The target was a universal stress protein from a Betaproteobacteria bacterium.

Target sequence: MFKILLATDGSEHGKRTLEKVLELSATMSTPAQVHVLNVQEAPVVYGAAEVYLPYEKAEQLVREAGQKIADDAAAALRNAGLAPVAEVSVGDVAPAIARRARELGCDLIAMGTRGMGAVGNLVLGSAATKVIHLSDIPVMLVH

Starting antibody Fv, with heavy (HC) and light (LC) chains each numbered sequentially: VH: QVQLVESGAEVKKPGSSVKVSCKASGGIFSEMMFSWVRQAPGRGLEWMGRFIVLISRANYAQNFPGRVTITADKSTSTVYMELRSLTSDDTAVYYCARALGAGYFPVWGQGTMVTVSS VL: AIRMTQSPSTLSASVGDRVTITCRASQTIYDLLAWYQQKPGKAPKLLIYDATSLESGVPSRFSGSGSGTEFTLTISSLQPDDFATYYCQQYYNQLGITFGQGTRLEIK

Folding the sequences together gives this model.
């Protein structure tokens, strides 16, 4: 069974990555096994704001947002005939992707070259570049 | 709650083509996968091909080499199957089906009878 | 192509009987097998998917078992509505989906 880690951020570029994974799987006699992963950066809580929003609560909120992104991607893949598993992780984006792909025994990491908007998501090239350096697993970059 | 309604019965001459439509309602059409399955009178079921709407990709059974084209129109939520170079062996009921998983079929159209006679 | 062979081809039974229909695959298909019921002039109706999972709205007297190459559909107590033709279908090869030849269940 060919295993793919799909790293997605829920952006339009992330949707193109999802579509490319589905295209690849559609060429196989047995569909690929897809693990959908969203990685959320650890939140930063400064000064007086910690009184009202403890770090653990902030982490829970980003984890919930990331889980929704992963679940939505998994639902689209499921409707198109796959049986994906959806996951979220909070931490350093590229190491988390590379580590999880290794732990799952994935044959391929699929990710976009771009992420979501200015305020906190994947910047062009940086996470993808780091994943390539950190991973022994082939990386498919989708533009 | 997905429902599939196919176009009406057709009578065709050998050598011609037929195009059967399948209108889907309920659910998110752009994320659906469909198959076409036919059944000659008194015979079993024969898979013809599929269409994955999200990526606009068709795959065809090898026993219809070059004869089948499956397409979709998202604006009308309709899937089409065209079978070319008809012979009397193509006389059958043609079903569209909504596919889940790797390709099992929880929802079927009512079937379109296509009769090929000289 | 993965060949699906059903047995028996025709089965005669009475209301209340326990009935078993067998489907054999020419290679392992794991649990990627579905069962359908079809009545004359009607589209097939899904009964079982993934070898053992009962489709919503299907009576619990229907059950599926097996994995690998051998599968069975069981009807624990036949009802008048169950006289029909039954088909198995593999979807392990998504590019070459195949059906069994069918088993016609007749009233005796």
């Amino acid at each position: 069974m060919f295993k793919i880690l799909l790293a997605t951020d829920g952006s339009e570029h992330g949707k193109r990555t999802l579509e490319k994974v589905l295209e690849l799987s559609a060429t196989m006699s047995t569909p690929a096994q897809v693990h959908v992963l969203n990685v959320q950066e650890a939140p930063v809580v400064y000064g007086a704001a910690e009184v009202y929003l403890p770090y653990e609560k902030a982490e829970q909120l980003v984890r919930e947002a990331g889980q929704k992104i992963a679940d939505d991607a998994a639902a689209a893949l499921r409707n198109a005939g796959l049986a994906p598993v959806a996951e979220v992780s909070v931490g350093d984006v590229a190491p988390a992707i590379a580590r999880r792909a290794r732990e799952l025994g994935c044959d391929l990491i699929a990710m976009g070259t771009r992420g979501m908007g200015a305020v906190g998501n994947l910047v062009l090239g940086s996470a993808a570049t780091k994943v390539i350096h950190l991973s022994d697993i082939p990386v498919m970059l989708v533009h | 709650q997905v429902q599939l309604v196919e176009s009406g019965a057709e009578v065709k001459k050998p050598g011609s083509s037929v195009k059967v439509s399948c209108k889907a309602s309920g659910g998110i059409f752009s994320e659906m996968m469909f198959s076409w399955v036919r059944q000659a009178p008194g015979r079993g079921l024969e898979w013809m091909g599929r269409f994955i709407v999200l990526i606009s990709r068709a795959n065809y059974a090898q026993n219809f080499p070059g004869r089948v084209t499956i397409t979709a129109d998202k604006s009308t939520s309709t899937v089409y199957m065209e079978l070319r170079s008809l012979t009397s062996d193509d006389t059958a009921v043609y079903y569209c089906a909504r596919a889940l998983g790797a390709g099992y079929f929880p929802v079927w159209g009512q079937g379109t009878m296509v009769t090929v006679s000289s | 192509a993965i060949r699906m062979t059903q047995s028996p081809s025709t089965l005669s039974a009475s209301v209340g009987d326990r009935v078993t229909i067998t489907c054999r695959a020419s290679q392992t298909i794991y649990d990627l097998l579905a069962w359908y019921q079809q009545k004359p002039g009607k589209a097939p109706k899904l009964l079982i998917y993934d070898a053992t999972s009962l489709e919503s709205g299907v009576p619990s007297r229907f059950s599926g078992s097996g994995s690998g190459t051998e599968f069975t559909l069981t009807i624990s107590s036949l009802q008048p509505d169950d006289f029909a033709t039954y088909y198995c279908q593999q979807y392990y090869n998504q590019l070459g989906i195949t059906f069994g030849q069918g088993t016609r269940l007749e009233i005796k």

All structures here were computed rather than measured, so every effect on binding should be read as a prediction.

The first variant carried LC Y92P, in CDR-L3, and its predicted affinity was far lower than that of the starting template. LC Tyr92 had only grazed target Ser29 and Thr30, yet with proline no reliable pose was found. Such slight contacts did not explain the loss. Proline restricts the backbone and lacks an amide hydrogen, so it may have distorted the loop.

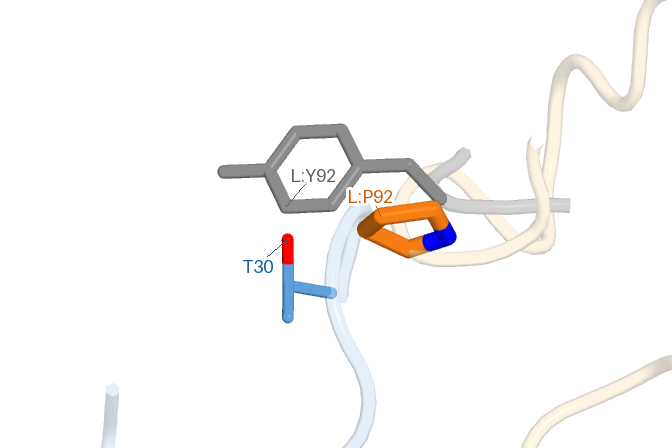
LC Y92P beside target Thr30, with the old side chain in gray, the new one in orange and the target in blue. Here and below, any dashes link polar atoms that lie close in one sampled model; a bond that most other predictions lack is treated as absent in the text.

HC M33Q, in CDR-H1, was expected to enhance affinity. The methionine had brushed target Asn79, Ala80 and Gly81, whereas the glutamine hydrogen-bonded to the Ala80 backbone. An amide probably suited the exposed backbone at this helix end better than a thioether did. Elsewhere, HC Arg98 gained a hydrogen bond to target Asn79, HC Ala102 formed a backbone bond with target Gly81, and HC Leu54 packed against target Glu19. This variant became the template.

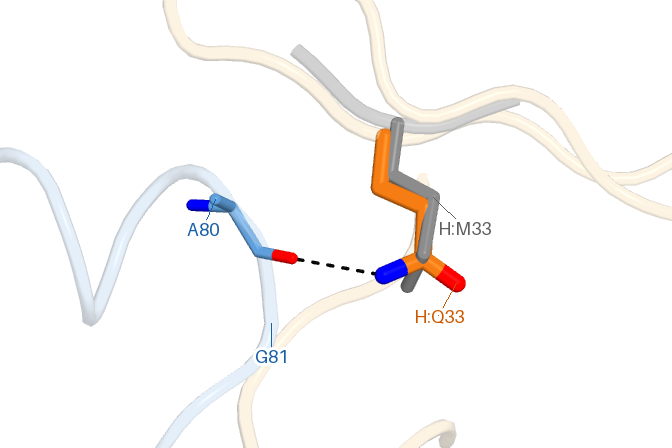
HC M33Q with target Ala80 and Gly81.

Adding HC L100Y, in CDR-H3, gave a higher predicted affinity. The leucine had made only glancing contact with target Arg78 and Gly81, but the tyrosine lay against Arg78 and Asn79, plausibly because a broad ring can cover the flat groups of these polar side chains. HC Gly101 gained a backbone hydrogen bond with target Arg78, while HC Ala102 lost its bond to target Gly81. The mutation was carried forward.

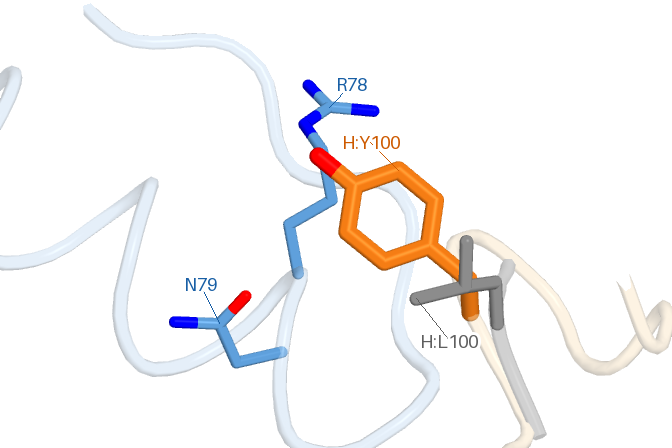
HC L100Y with target Arg78 and Asn79.

The HC I55R variant was expected to be a much weaker binder. In CDR-H2 of the template, Ile55 rested on Glu19, Leu22 and Glu23 of a target helix; with arginine, the complex could not be modeled confidently. The glutamates might have seemed to invite a positive charge, but the contact apparently relied on a compact nonpolar group against Leu22 and the glutamate methylenes.

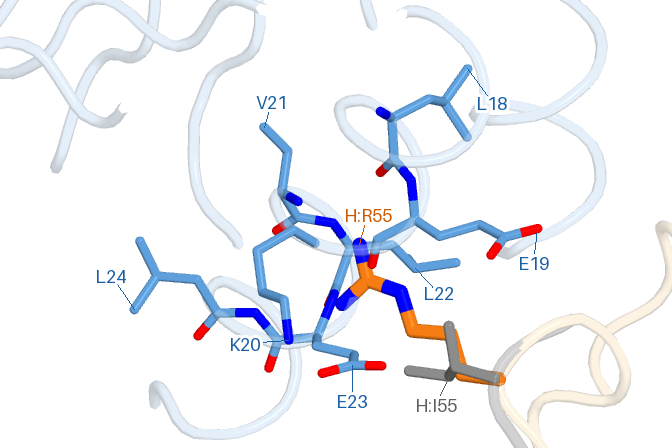
HC I55R, laid onto the template's pose, with target residues Leu18 through Leu24.

The combination HC A102R/LC N93D left predicted affinity essentially unchanged. HC Ala102 had skimmed target Pro31 and Gly81 through Ala83, and the arginine packed against Ala83. At LC position 93, aspartate stayed as loosely associated with target Ser29 as asparagine had been. Both sites seemed to accommodate charge without a net benefit, and the template was retained.

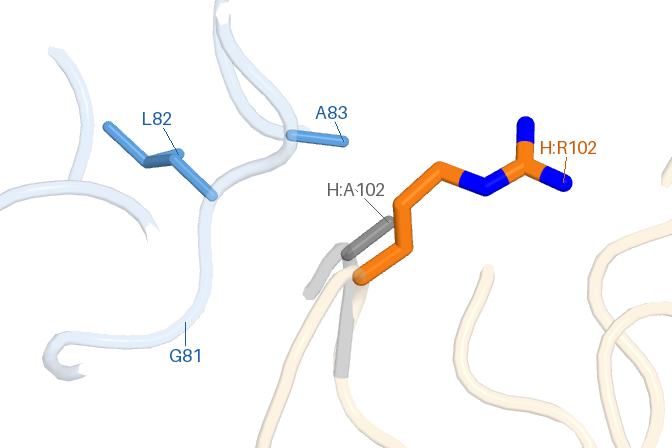
HC A102R with target Gly81, Leu82 and Ala83.

LC Q94P, in CDR-L3, was expected to reduce affinity sharply. The glutamine had hydrogen-bonded to the backbone of target Ser25 and Met28, paired its own backbone with that of Ser29, and packed against Pro31. The proline variant yielded no dependable pose. Proline has neither a side-chain amide nor a backbone NH to donate, so it probably dismantled this network.

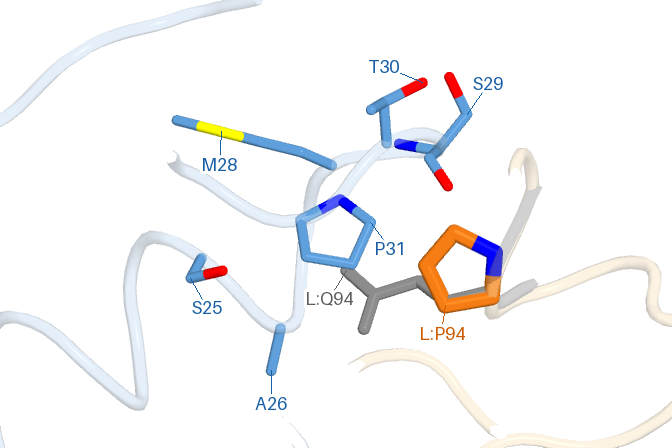
LC Q94P, laid onto the template's pose, with target Ser25, Ala26 and Met28 through Pro31.

The double mutant HC N59G/G101L was far inferior by the score. HC Asn59, in CDR-H2, had been in marginal contact with target Ala26, while HC Gly101 had made backbone hydrogen bonds with target Arg78 and Leu82. No convincing complex emerged. Leucine may have crowded this close backbone approach, or the new glycine may have loosened CDR-H2, but the two effects could not be separated.

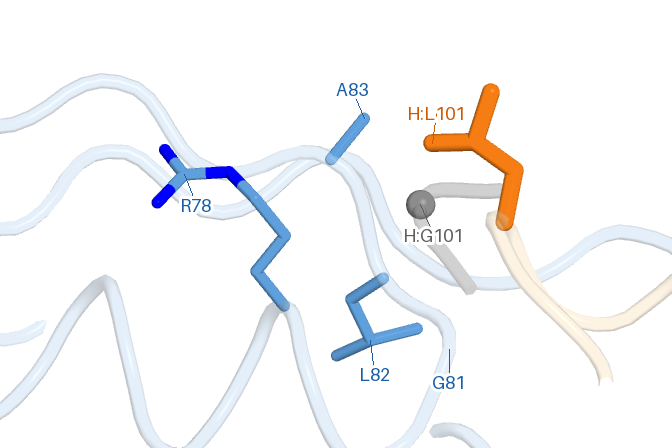
HC G101L with target Arg78, Gly81, Leu82 and Ala83.

With HC E31Y, in CDR-H1, predicted affinity was much lower. The glutamate had packed against target Ala76 and Asn79, hydrogen-bonded to Asn79, and made a backbone bond with Ala80. Tyrosine left the binding mode unresolved, suggesting that a bulky, rigid ring could not replace a slender polar side chain against this helix.

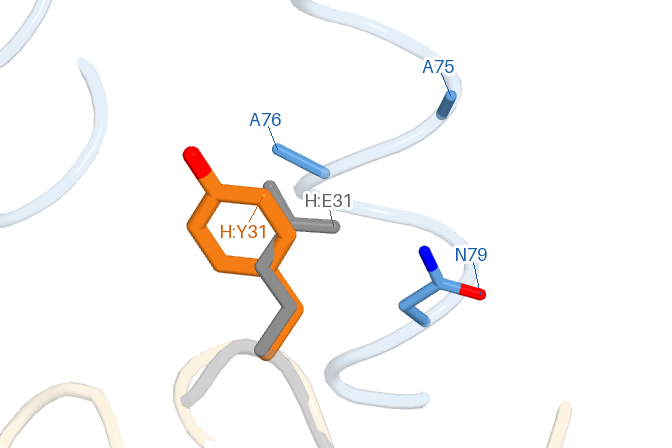
HC E31Y with target Ala75, Ala76 and Asn79.

HC R98Q, in CDR-H3, was also expected to give a far weaker binder. The arginine had hydrogen-bonded to target Asn79, whereas the shorter glutamine held no stable contact with the target. In addition, HC Tyr100 lost its packing on target Asn79, HC Gly101 its backbone bond with target Arg78, and LC Gln94 its bond to target Ser25. The reach of the arginine thus appeared to help seat the wider interface.

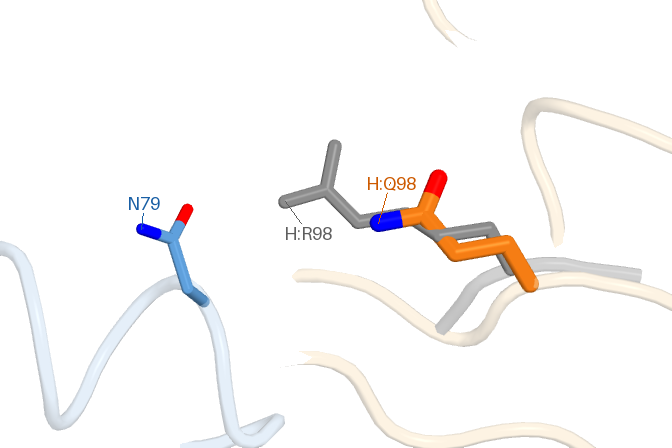
HC R98Q with target Asn79.

For HC E31Q/G103L, predicted affinity was much higher. HC Gln31 preserved the glutamate's contacts with target Ala76, Asn79 and Ala80, showing that they did not require a negative charge. In CDR-H3, Gly103 had scarcely reached target Gly81, but the leucine packed against target Pro31, a natural nonpolar partner. HC Ala102 regained its backbone bond with target Gly81, and HC Gly101 lost the one with target Leu82. Neither mutation was tested alone, so the gain belonged to the pair, and both entered the template.

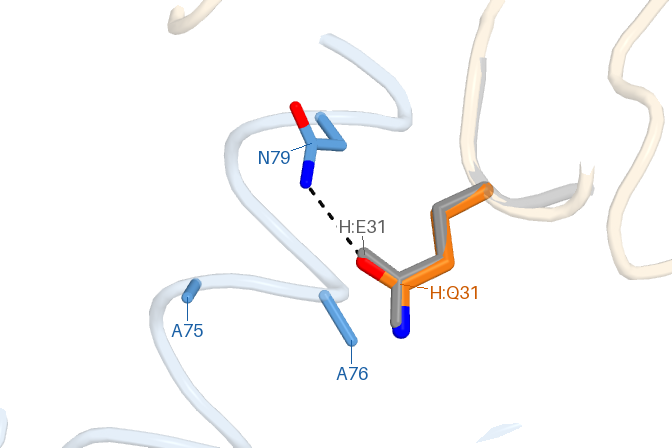
HC E31Q with target Ala75, Ala76 and Asn79.

HC I52Y/L103D was comparable to the template by the score. In CDR-H2, Tyr52 kept the isoleucine's packing on target Leu22 and extended it to Ala26, while HC Asp103 gave up the leucine's packing and only grazed target Pro31 and Gly81. LC Gln94 gained packing on target Ser29, but HC Arg50 lost its hydrogen bond to the target Ala26 backbone and LC Tyr92 its packing on target Thr30. Gains and losses may have canceled, or Leu103 may have mattered less than its contact implied. The template stayed as it was.

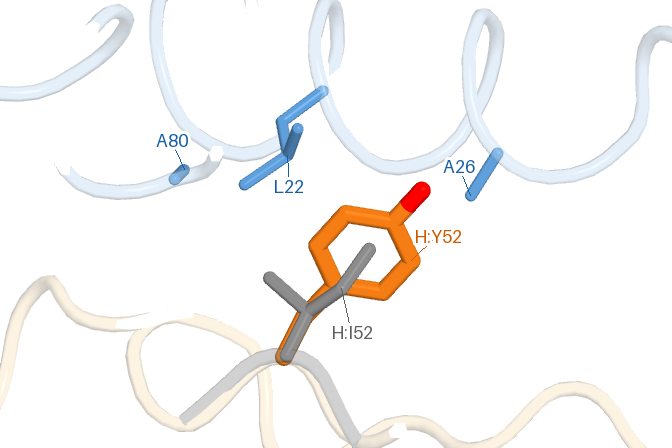
HC I52Y with target Leu22, Ala26 and Ala80.

HC I55K was expected to reduce affinity severely. The isoleucine's packing on target Glu19, Leu22 and Glu23 gave way to an uncertain pose, as it had with arginine. Both basic residues therefore supported the inference that nonpolar fit mattered more here than a potential salt bridge.

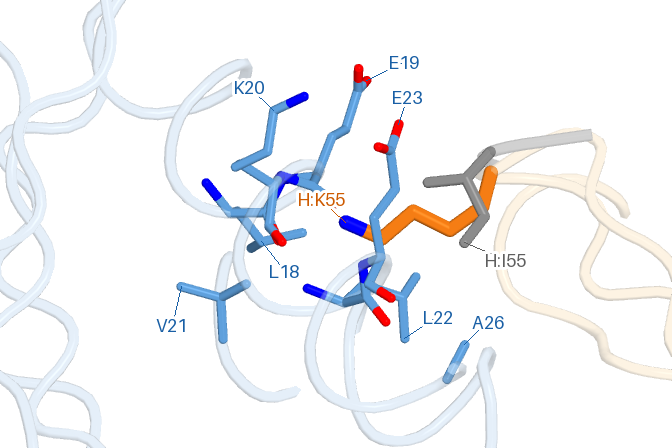
HC I55K, laid onto the template's pose, with target Leu18 through Glu23 and Ala26.

The HC G101N variant was expected to bind about as well as the template. Asparagine kept the glycine's backbone hydrogen bond with target Arg78 and added packing against Arg78 and Ala83. Glycine was evidently not essential, perhaps because asparagine also adopts unusual backbone angles readily. The extra contact brought no clear advantage, and the mutation was not kept.

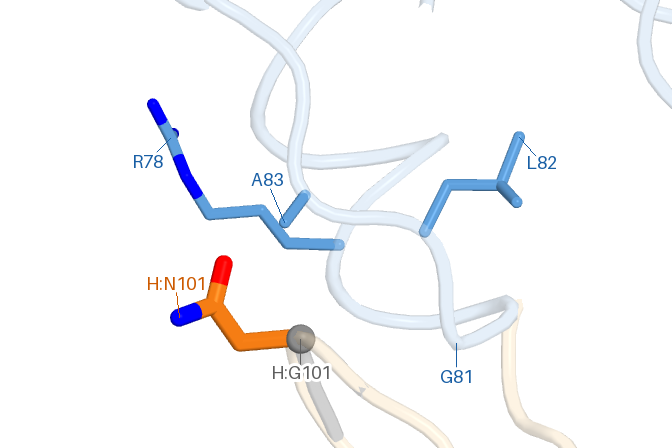
HC G101N with target Arg78, Gly81, Leu82 and Ala83.

HC L54Y/R98W proved markedly inferior by the score. HC Tyr54 extended the leucine's contacts with target Glu19 and Leu22 to Leu18, but HC Trp98 lost the arginine's bond to target Asn79 and found no lasting partner. Although HC Gly101 gained a backbone bond with target Ala83, HC Ile52, Ala102 and Leu103 lost their contacts with target Leu22, Gly81 and Pro31, respectively. Given the R98Q result, removing the arginine was the likelier cause, although Tyr54 was never assessed alone.

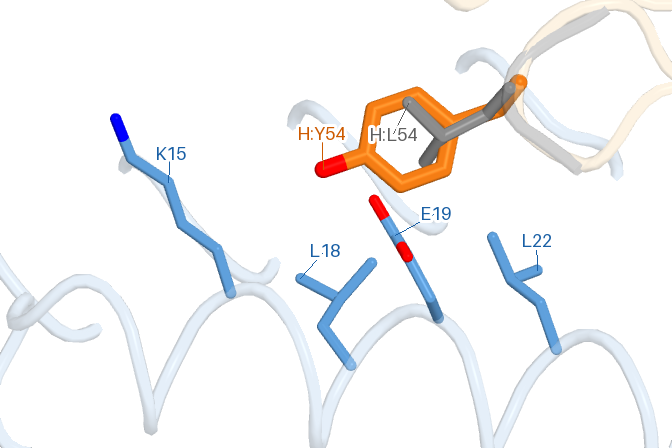
HC L54Y with target Lys15, Leu18, Glu19 and Leu22.

With LC Y92F, predicted affinity was about the same. In this template the tyrosine packed against target Thr30 and hydrogen-bonded to it through the binder's backbone; phenylalanine kept the bond but not the packing. The hydroxyl thus seemed dispensable, and together with the proline result this suggested that the backbone mattered more. The template was left unchanged.

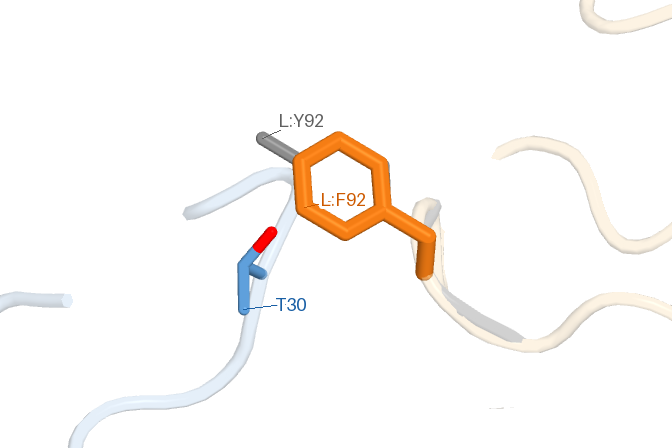
LC Y92F with target Thr30.

The best design overall carried HC E31Q/M33Q/L100Y/G103L. Its interface was modeled with confidence, and its predicted affinity was much higher than that of the starting antibody.

Final sequence: VH: QVQLVESGAEVKKPGSSVKVSCKASGGIFSQMQFSWVRQAPGRGLEWMGRFIVLISRANYAQNFPGRVTITADKSTSTVYMELRSLTSDDTAVYYCARAYGALYFPVWGQGTMVTVSS VL: AIRMTQSPSTLSASVGDRVTITCRASQTIYDLLAWYQQKPGKAPKLLIYDATSLESGVPSRFSGSGSGTEFTLTISSLQPDDFATYYCQQYYNQLGITFGQGTRLEIK

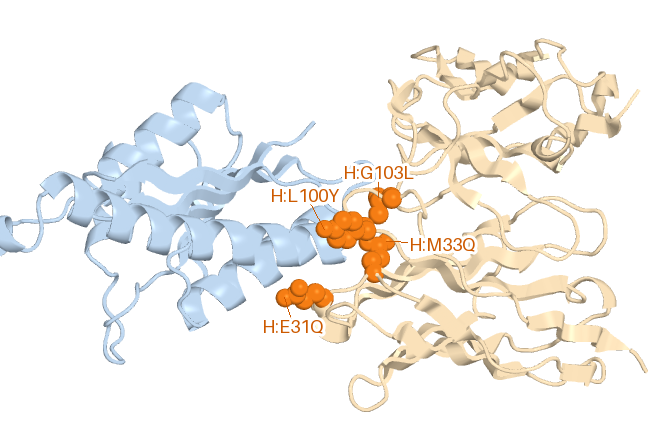
The final complex, with the target in pale blue, the binder in pale orange and the side chains that differ from the start as orange spheres.

The predictions favored a binder that met three neighboring surfaces with different chemistry. At the helix end around target Arg78 to Gly81, they favored hydrogen bonding: glutamines at HC 31 and 33, the long arginine at HC 98 reaching Asn79, and glycine or asparagine at HC 101 pairing with the backbone, with HC Tyr100 supplying a ring for packing. Along target Glu19, Leu22 and Glu23, they favored nonpolar side chains at HC 52, 54 and 55. At target Ser25 to Pro31, the preferred design used LC Gln94 and the LC 92 backbone for hydrogen bonds, with tyrosine or phenylalanine acceptable at 92. LC Leu95 packed on target Met28 and Ser29, and HC Leu103 on target Pro31, although their individual value was not established.

The changes to avoid, by these predictions, were proline at LC 92 or 94, a basic residue at HC 55, tyrosine at HC 31, the HC N59G/G101L pair, and replacement of HC Arg98. Extra contact alone did not ensure higher predicted affinity, and the favored variants added it while keeping the hydrogen bonds to target Asn79 and the packing on target Leu22.